# Substitutions in an antibody Fv directed at a MoaD/ThiS family protein

## The covered surface

The binder covers a mixed surface on its target, a MoaD/ThiS family protein: a polar region near the N-terminus, a patch of aromatic and basic side chains, and a hydrophobic stretch leading into the C-terminal tail. All structures and changes in binding described here are computed, not measured.

Target sequence: MRVIIQIPSALRGLTGNAHRVEVEAKTVGEALNALLEKFPAIERYIFDEQRRLRSFVNIFINERDIRTLNGLETRLNDSDRILILPAIAGGGDGWRKYI

Starting Fv: VH: QVQLQQWGAGLLKPSETLSLTCAVYGVTFDDPDAYWIRQPPGKGLEWIGEIDHSEITFYNPSLKSRVTISVDTSKNQFSLKLSSVTAADTAVYYCARDEGQPGQGLYIRSEIWGQGTMVTVSS VL: DIQMTQSPSSLSASVGDRVTITCRASQSVLELLNWYQQKPGKAPKLLIYAVSNLASGVPSRFSGSGSGTDFTLTISSLQPEDFATYYCQQALIYPPTFGQGTKLEIK

Folding the sequences together gives this model.
Amino acid sequence: MRVIIQIPSALRGLTGNAHRVEVEAKTVGEALNALLEKFPAIERYIFDEQRRLRSFVNIFINERDIRTLNGLETRLNDSDRILILPAIAGGGDGWRKYI
Amino acid sequence: QVQLQQWGAGLLKPSETLSLTCAVYGVTFDDPDAYWIRQPPGKGLEWIGEIDHSEITFYNPSLKSRVTISVDTSKNQFSLKLSSVTAADTAVYYCARDEGQPGQGLYIRSEIWGQGTMVTVSS
Amino acid sequence: DIQMTQSPSSLSASVGDRVTITCRASQSVLELLNWYQQKPGKAPKLLIYAVSNLASGVPSRFSGSGSGTDFTLTISSLQPEDFATYYCQQALIYPPTFGQGTKLEIK
């Protein structure tokens, strides 16, 4: 599955200013691992020492929070978009359809 | 050379809506990633909000009910609206953007700011 | 919100001095800590991002260090053009927040 991972603005300096990274993966967890192979410095900002997602990070697939799905084991389809977003109470929409 | 120019009304009455525009020159504006910051006279800096490259908006919770950030990609412009202003909203308002270029090997961050707009809300 | 506390609030120093400004976060911001310089009547200018990386065009006499909650900006040999107010900013936990500022005056 070819999928696009969208990088939050705060981490952009750690991905060479890339907003989007294309990877091949079958699950969200595999997609994140592929990202970390390319940009290892971002790992500590996404995962804690126990390899759990940080509480200040939300991960969405096609407008759905993976915590409401199978988490990191959530399966991917071709052309899926994975958004890594900062968690913020009462921010803007937080959700815009992919266009 | 990349530049940000900003404009909008600088004198408002209480309860009016602040409306500022920021235009991006000198680059193809294909990512609407931008943010707004304000500074009351003689005081520190406060982040107002941002709009990211996917047009997702994030607002300071202290302002969220009154603030809207939007983008017009056809004009290379982004805007700030802040409704129901009071004297406490008197500040210099800045737009800003990270203009760092993806590079082979070494990435060096460059950040570009507008000139600032003084907004005064009469008491 | 993450509170950012700078020390000192102001200082005076002579050209050639080594200057150190500190910033403390109310909880860990890992290493997403930035430093800005602002001269009177001007927009802030990014000096240092992610603790220790110099922004474009920033002279090498500026350096940063720290991690977690405690951070330091150092000017190794103060120049007349370094007269400004300096702000730290955390950018990890939204909303991003700034320190109250440190005003550096030349003796």

Binder residues carry the prefix H: (heavy chain) or L: (light chain), and target residues have none. Numbering is sequential along each chain. Each mutant is made from and compared with the parent sequence, the best design up to that point.

## Heavy-chain loops facing Ser9, Arg12 and the tail

The first mutant changes H:Glu50 to Tyr in CDR-H2, where the glutamate grazes Ser9. With the tyrosine introduced, predicted affinity falls sharply, and the substitution is dropped. The model cannot place this mutant reliably, but a bulky ring may fit poorly so near Ser9.

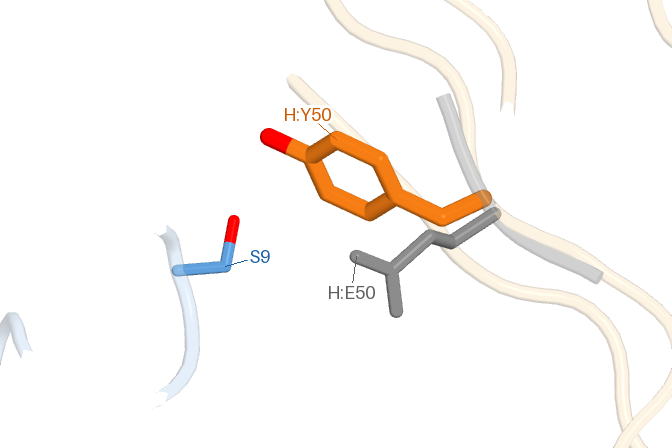
H:Glu50 to Tyr is laid onto the parent pose beside Ser9, with the old side chain gray, the new one orange and the target blue. The close-ups each come from a single predicted structure, whose polar contacts are dashed; the text goes by what most predictions agree on, which may be fewer bonds.

H:Asp98 to Tyr replaces a CDR-H3 residue that forms a salt bridge with Arg12. Predicted binding resembles that of the parent sequence, which is retained. The tyrosine only brushes Ser9 and Arg12, and H:Asp31 stops resting against His19. The bridge appears dispensable, perhaps because H:Asp33 also pairs with Arg12.

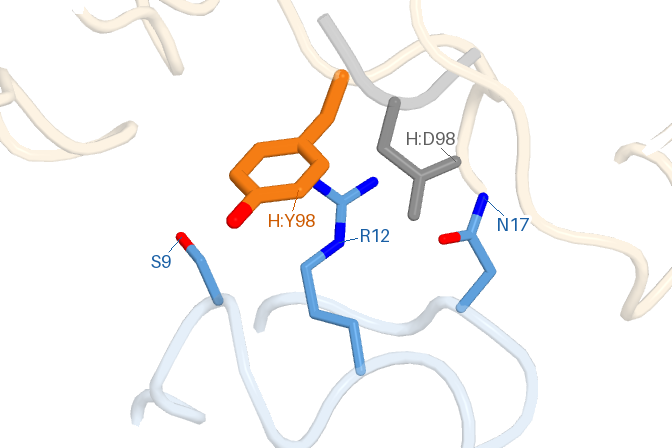
H:Asp98 to Tyr is shown with Ser9, Arg12 and Asn17.

H:Thr57 to Lys alters a CDR-H2 residue in faint contact with Gly94 of the tail. The computed result is parity, so threonine stays. The lysine just reaches Tyr98 and apparently finds no partner for its charge.

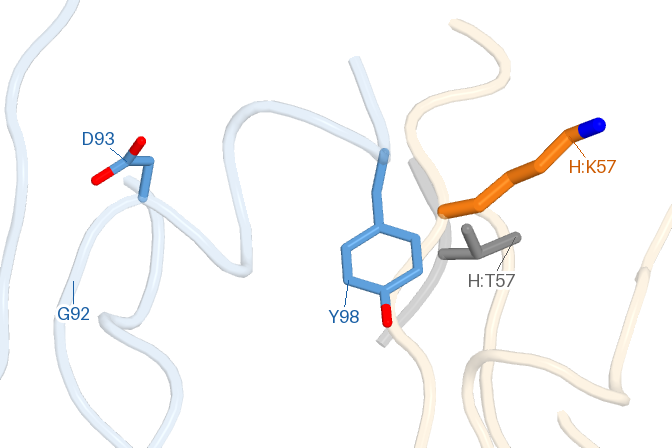
H:Thr57 to Lys is shown with Gly92, Asp93 and Tyr98.

## The Asn17 loop and the Arg44–Tyr45 helix

One mutant combines H:Glu55 to Val, H:Pro102 to Glu and L:Glu31 to Phe. H:Glu55 in CDR-H2 has no lasting target contact, H:Pro102 in CDR-H3 lies against Asn17, and L:Glu31 in CDR-L1 lies along Arg44 in a salt bridge. The model predicts a much weaker interface, and the set is discarded. No dependable structure emerges. Losing the Arg44 charge pair may contribute, although this mutant cannot separate the causes.

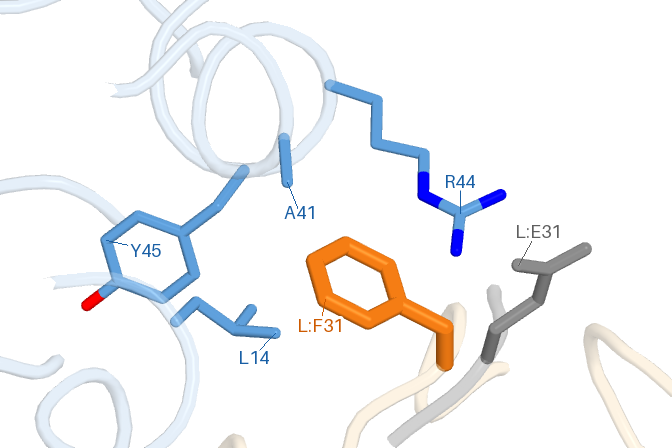
L:Glu31 to Phe is shown with Leu14, Ala41, Arg44 and Tyr45.

H:Asp31 to Ser, L:Leu30 to Lys and L:Tyr94 to Phe are made together. The CDR-H1 aspartate hydrogen-bonds to His19, the CDR-L1 leucine rests on Tyr45, and the CDR-L3 tyrosine covers Pro86 and Ile88. Once they are replaced, the modelled interaction weakens greatly, and the parent sequence stands. The new contacts are uncertain, so the loss cannot be assigned among the removed carboxylate, the added lysine charge and the missing ring hydroxyl.

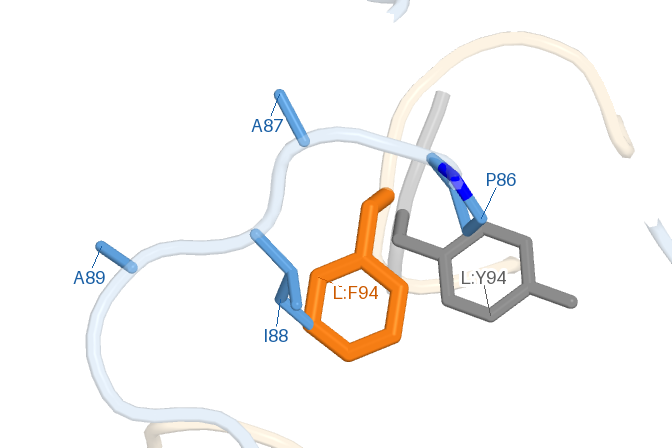
L:Tyr94 to Phe is laid onto the parent pose near Pro86, Ala87, Ile88 and Ala89.

H:Pro102 to Phe changes only the proline against Asn17. When it is modelled, the stability of the complex is essentially unaffected, and proline is kept. The phenylalanine leans on Gly16 instead, suggesting an even exchange of contacts.

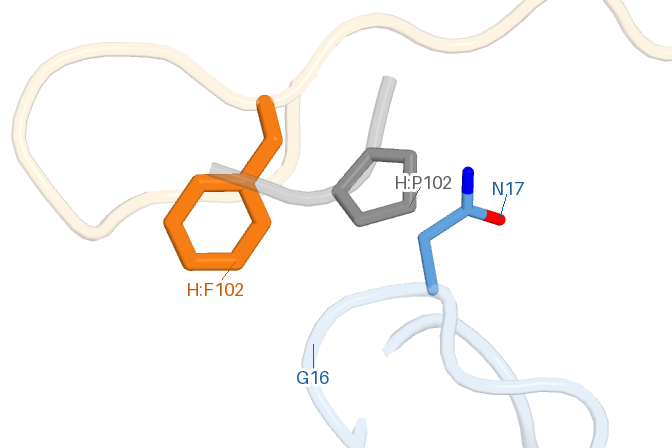
H:Pro102 to Phe is shown with Gly16 and Asn17.

H:Gly100 to Glu, H:Pro102 to Glu and L:Leu30 to Glu make up the next mutant. The CDR-H3 glycine hydrogen-bonds through its backbone to Asn17, the proline touches the same residue, and the leucine meets Tyr45. With these glutamates introduced, predicted affinity drops steeply, and none is adopted. The binding geometry is unresolved. Altered loop shape or a charge at a nonpolar contact could be responsible.

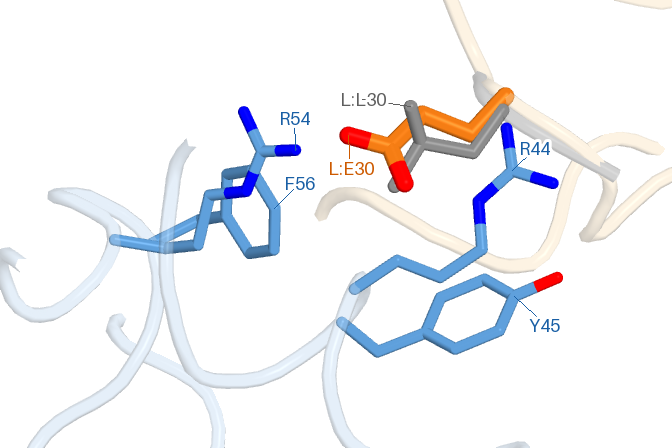
L:Leu30 to Glu is laid onto the parent pose near Arg44, Tyr45, Arg54 and Phe56.

## Hydrophobic patches and their polar neighbours

H:Glu55 to Gly, H:Phe58 to Ile and H:Asp98 to Gln replace, respectively, the unengaged glutamate, a CDR-H2 ring on Pro86 and a salt-bridge partner of Arg12. Predicted binding is similar to that of the parent sequence, which remains in use. The binder shifts: H:Gly55 makes a main-chain hydrogen bond with Tyr98, H:Ile58 meets Leu85 and Ile88, and H:Gln98 skims Ser9 and Arg12. Elsewhere, hydrogen bonds form to Ser9 and Asn17, while packing is lost from H:Ile56 to Leu85, H:Tyr107 to Gly13 and L:Leu92 to Tyr45. Gains and losses seem to cancel.

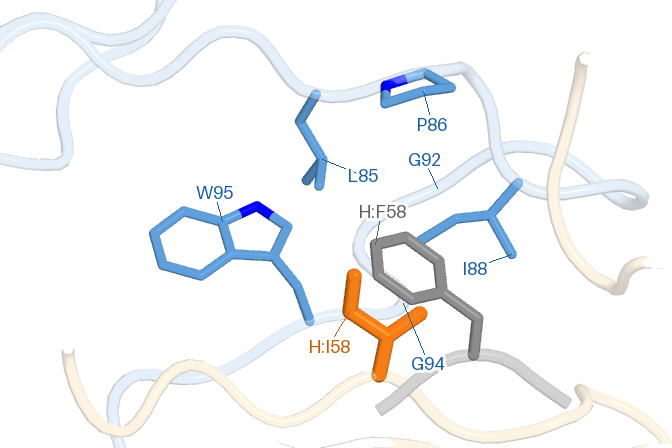
H:Phe58 to Ile is shown with Leu85, Pro86, Ile88 and Trp95.

L:Glu31 to Leu, made alone, replaces the glutamate paired with Arg44. The computed result is a large loss relative to the parent sequence, and leucine is rejected. Although no trustworthy pose is obtained, leucine cannot form a salt bridge, which suggests that the carboxylate matters here.

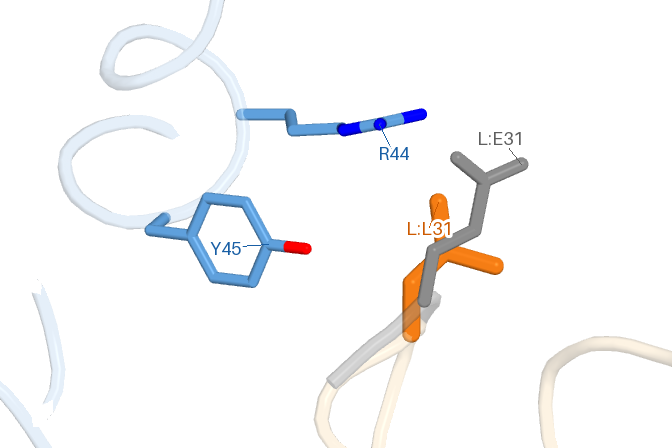
L:Glu31 to Leu is shown with Arg44 and Tyr45.

Another mutant carries H:Asp33 to Trp, H:Asp52 to Leu and H:Tyr107 to His, one in each heavy-chain CDR. H:Asp33 hydrogen-bonds to Ser9 and pairs with Arg12, H:Asp52 grazes Ser9 and Leu85, and H:Tyr107 lies across Gly13, Gly16 and Asn17. According to the model, the set severely weakens the interface, and it is not kept. The complex is poorly defined. A large indole in place of an Arg12 partner is one possible cause, but it is not tested alone.

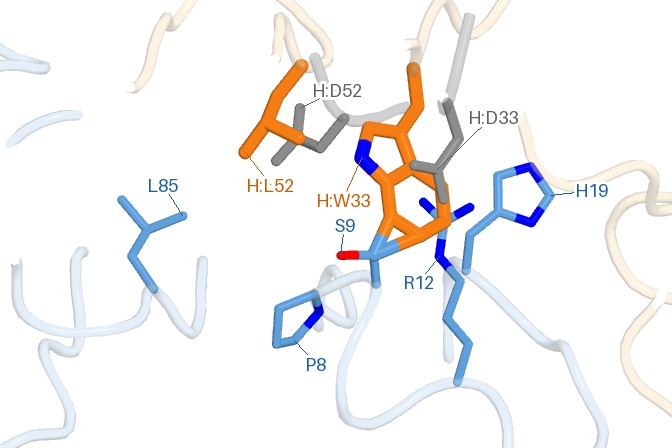
H:Asp33 to Trp and H:Asp52 to Leu are shown with Pro8, Ser9, Arg12, His19 and Leu85.

L:Ile93 to Val shortens a CDR-L3 side chain that sits against Phe56. Once valine is introduced, the predicted interaction weakens markedly, so isoleucine stays. The model settles on no clear arrangement. The fit against Phe56 may be exacting, but the contacts do not explain so large an effect from one carbon.

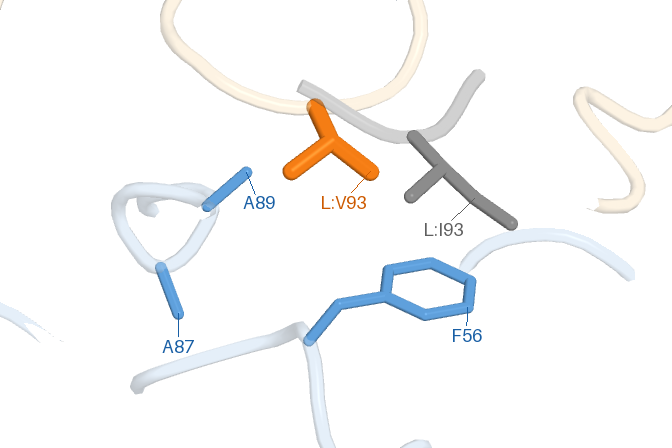
L:Ile93 to Val is shown with Phe56, Ala87 and Ala89.

## CDR-H2 and the light-chain contacts with Tyr45

H:His53 to Arg, H:Ser54 to Arg and H:Tyr59 to Asn all fall in CDR-H2. The histidine rests on His19 and hydrogen-bonds to its backbone, the serine hydrogen-bonds to Gln6, and the tyrosine lightly contacts Ile88. When these substitutions are modelled, the complex is strongly destabilized, and they are set aside. No reliable contacts are available, though the arginines may be crowded or repelled near Arg20.

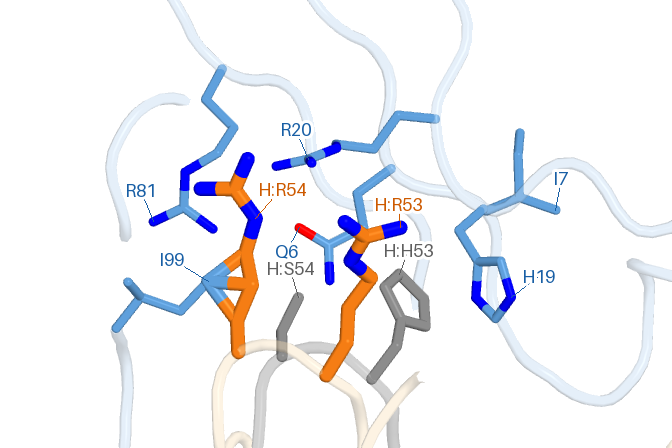
H:His53 to Arg and H:Ser54 to Arg are shown with Gln6, Ile7, His19, Arg20 and Arg81.

H:Tyr59 to Leu, H:Pro102 to Lys and L:Leu30 to Tyr replace residues next to Ile88, Asn17 and Tyr45, respectively. With all three introduced, predicted affinity falls far below that of the parent sequence, which is kept. The pose is uncertain and the cause unresolved. Every mutant that changes L:Leu30 fares badly, but each also has other substitutions.

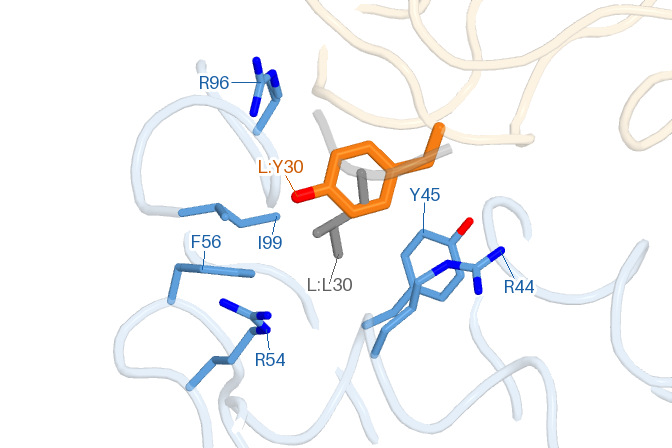
L:Leu30 to Tyr is shown with Arg44, Tyr45, Arg54 and Phe56.

L:Leu92 to Asp replaces a CDR-L3 leucine nestled against Tyr45 and Phe56. Predicted binding trails that of the parent sequence by a wide margin, and leucine is retained. The mutant cannot be positioned with confidence. A carboxylate would probably pay to shed water beside these rings while providing less nonpolar surface.

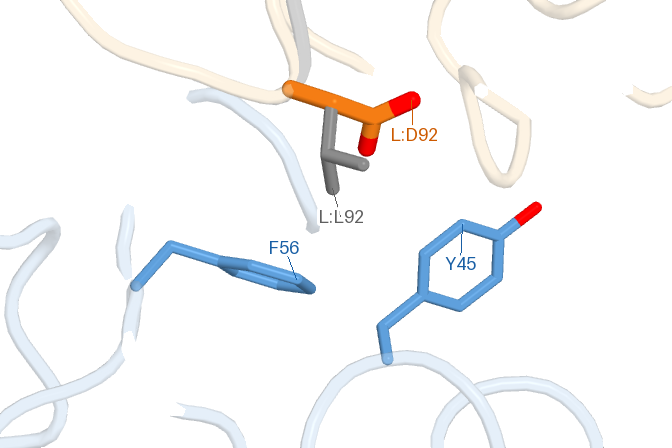
L:Leu92 to Asp is laid onto the parent pose beside Tyr45 and Phe56.

H:Ser54 to Arg, H:Tyr107 to Arg and L:Glu31 to Leu alter the respective partners of Gln6, the Gly13–Asn17 segment and Arg44. The computed result is a heavy loss, and nothing is carried forward. The interface is ill defined. L:Glu31 to Leu is very damaging alone and could account for the outcome, leaving the effect of the arginines unknown.

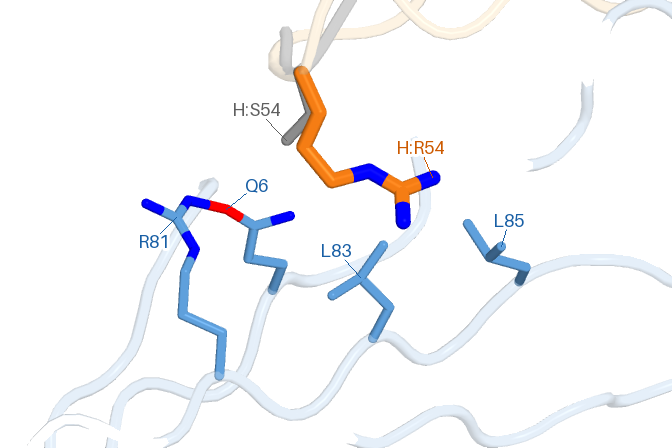
H:Ser54 to Arg is laid onto the parent pose near Gln6, Arg81, Leu83 and Leu85.

H:Ser54 to Asp, H:Glu55 to Gly and H:Thr57 to Ile are combined in CDR-H2. The serine hydrogen-bonds to Gln6, the glutamate has no stable partner, and the threonine brushes Gly94. The model indicates a stronger interface, and this mutant becomes the parent sequence.

H:Asp54 keeps the hydrogen bond, sits against Gln6 and adds a salt bridge with Arg20. H:Gly55 bonds backbone to backbone with Tyr98, and H:Ile57 lies against Arg96. In the framework, H:Pro61 gains contact with Ala89 and H:Val71 with Tyr98, while in CDR-H1 H:Asp31 releases His19. Charge pairing and a closer fit to the tail plausibly explain the gain. No single substitution can be credited, and the same glycine bond appeared earlier without a net benefit.

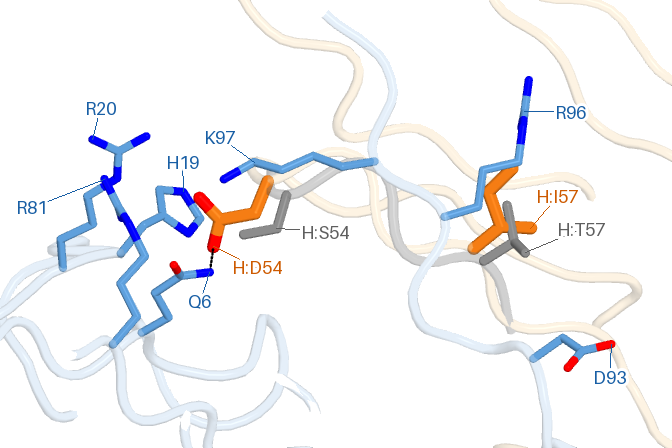
H:Ser54 to Asp and H:Thr57 to Ile are shown with Gln6, His19, Arg20, Asp93 and Arg96.

L:Glu31 to Asp shortens the CDR-L1 side chain that lies along Arg44 and pairs with its charge. Once aspartate is introduced, the predicted interaction strengthens, and the substitution joins the parent sequence. L:Asp31 preserves the salt bridge and now both touches and hydrogen-bonds to Tyr45. Across the interface, H:Asp31 engages Arg12 and His19, and the H:His53 backbone bonds to Ser9. Meanwhile H:Asp98 loses its bridge to Arg12, and H:Tyr107 leaves Gly13 and Asn17. The shorter acid seems to fit the helix better while keeping the charge that leucine and phenylalanine lack, though the heavy-chain rearrangement may also contribute.

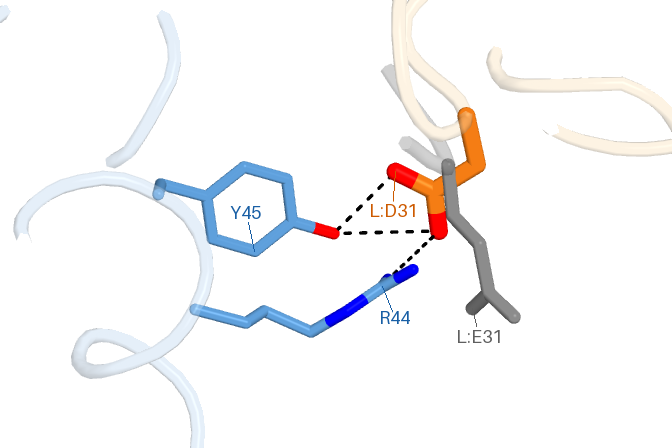
L:Glu31 to Asp is shown with Arg44 and Tyr45.

## The whole interface

The best design carries H:Ser54 to Asp, H:Glu55 to Gly, H:Thr57 to Ile and L:Glu31 to Asp. It is predicted to bind far better than the starting Fv, and its interface is modelled with confidence.

Final Fv: VH: QVQLQQWGAGLLKPSETLSLTCAVYGVTFDDPDAYWIRQPPGKGLEWIGEIDHDGIIFYNPSLKSRVTISVDTSKNQFSLKLSSVTAADTAVYYCARDEGQPGQGLYIRSEIWGQGTMVTVSS VL: DIQMTQSPSSLSASVGDRVTITCRASQSVLDLLNWYQQKPGKAPKLLIYAVSNLASGVPSRFSGSGSGTDFTLTISSLQPEDFATYYCQQALIYPPTFGQGTKLEIK

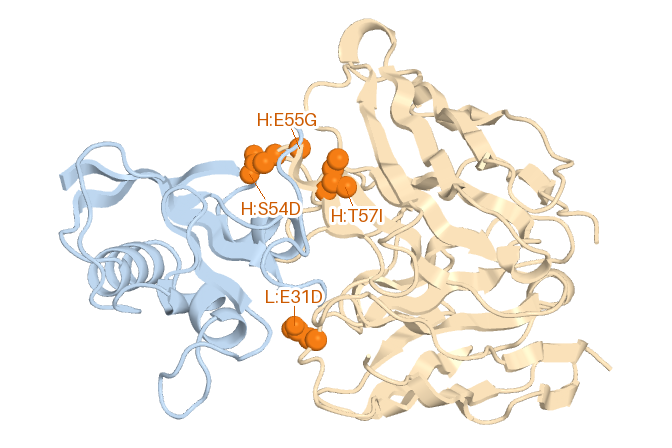
The final complex is shown with the target pale blue, the binder pale orange and the side chains that differ from the start as orange spheres.

The predictions favor acidic side chains opposite the target's arginines: L:Asp31 at Arg44, H:Asp54 at Arg20, and H:Asp31 and H:Asp33 at Arg12, which H:His53 and H:Tyr107 also engage. They favor nonpolar or aromatic side chains on the hydrophobic patches, with L:Leu30 on Tyr45, L:Leu92 and L:Ile93 on Phe56, and H:Ile56, H:Phe58 and L:Tyr94 over the Leu85–Ile88 stretch. Along the tail, the favored design pairs the backbones of H:Gly55 and H:Ile57 with Tyr98 and Arg96.

H:Asp98 and H:Pro102 each tolerate an aromatic replacement without predicted benefit. The clearest changes to avoid, each costly alone in the model, are a nonpolar residue in place of the acid facing Arg44, an acid at L:Leu92, a shorter side chain at L:Ile93 and tyrosine at H:Glu50. Arginine near Gln6 and Arg20 also looks unfavorable, although that evidence comes only from combined substitutions.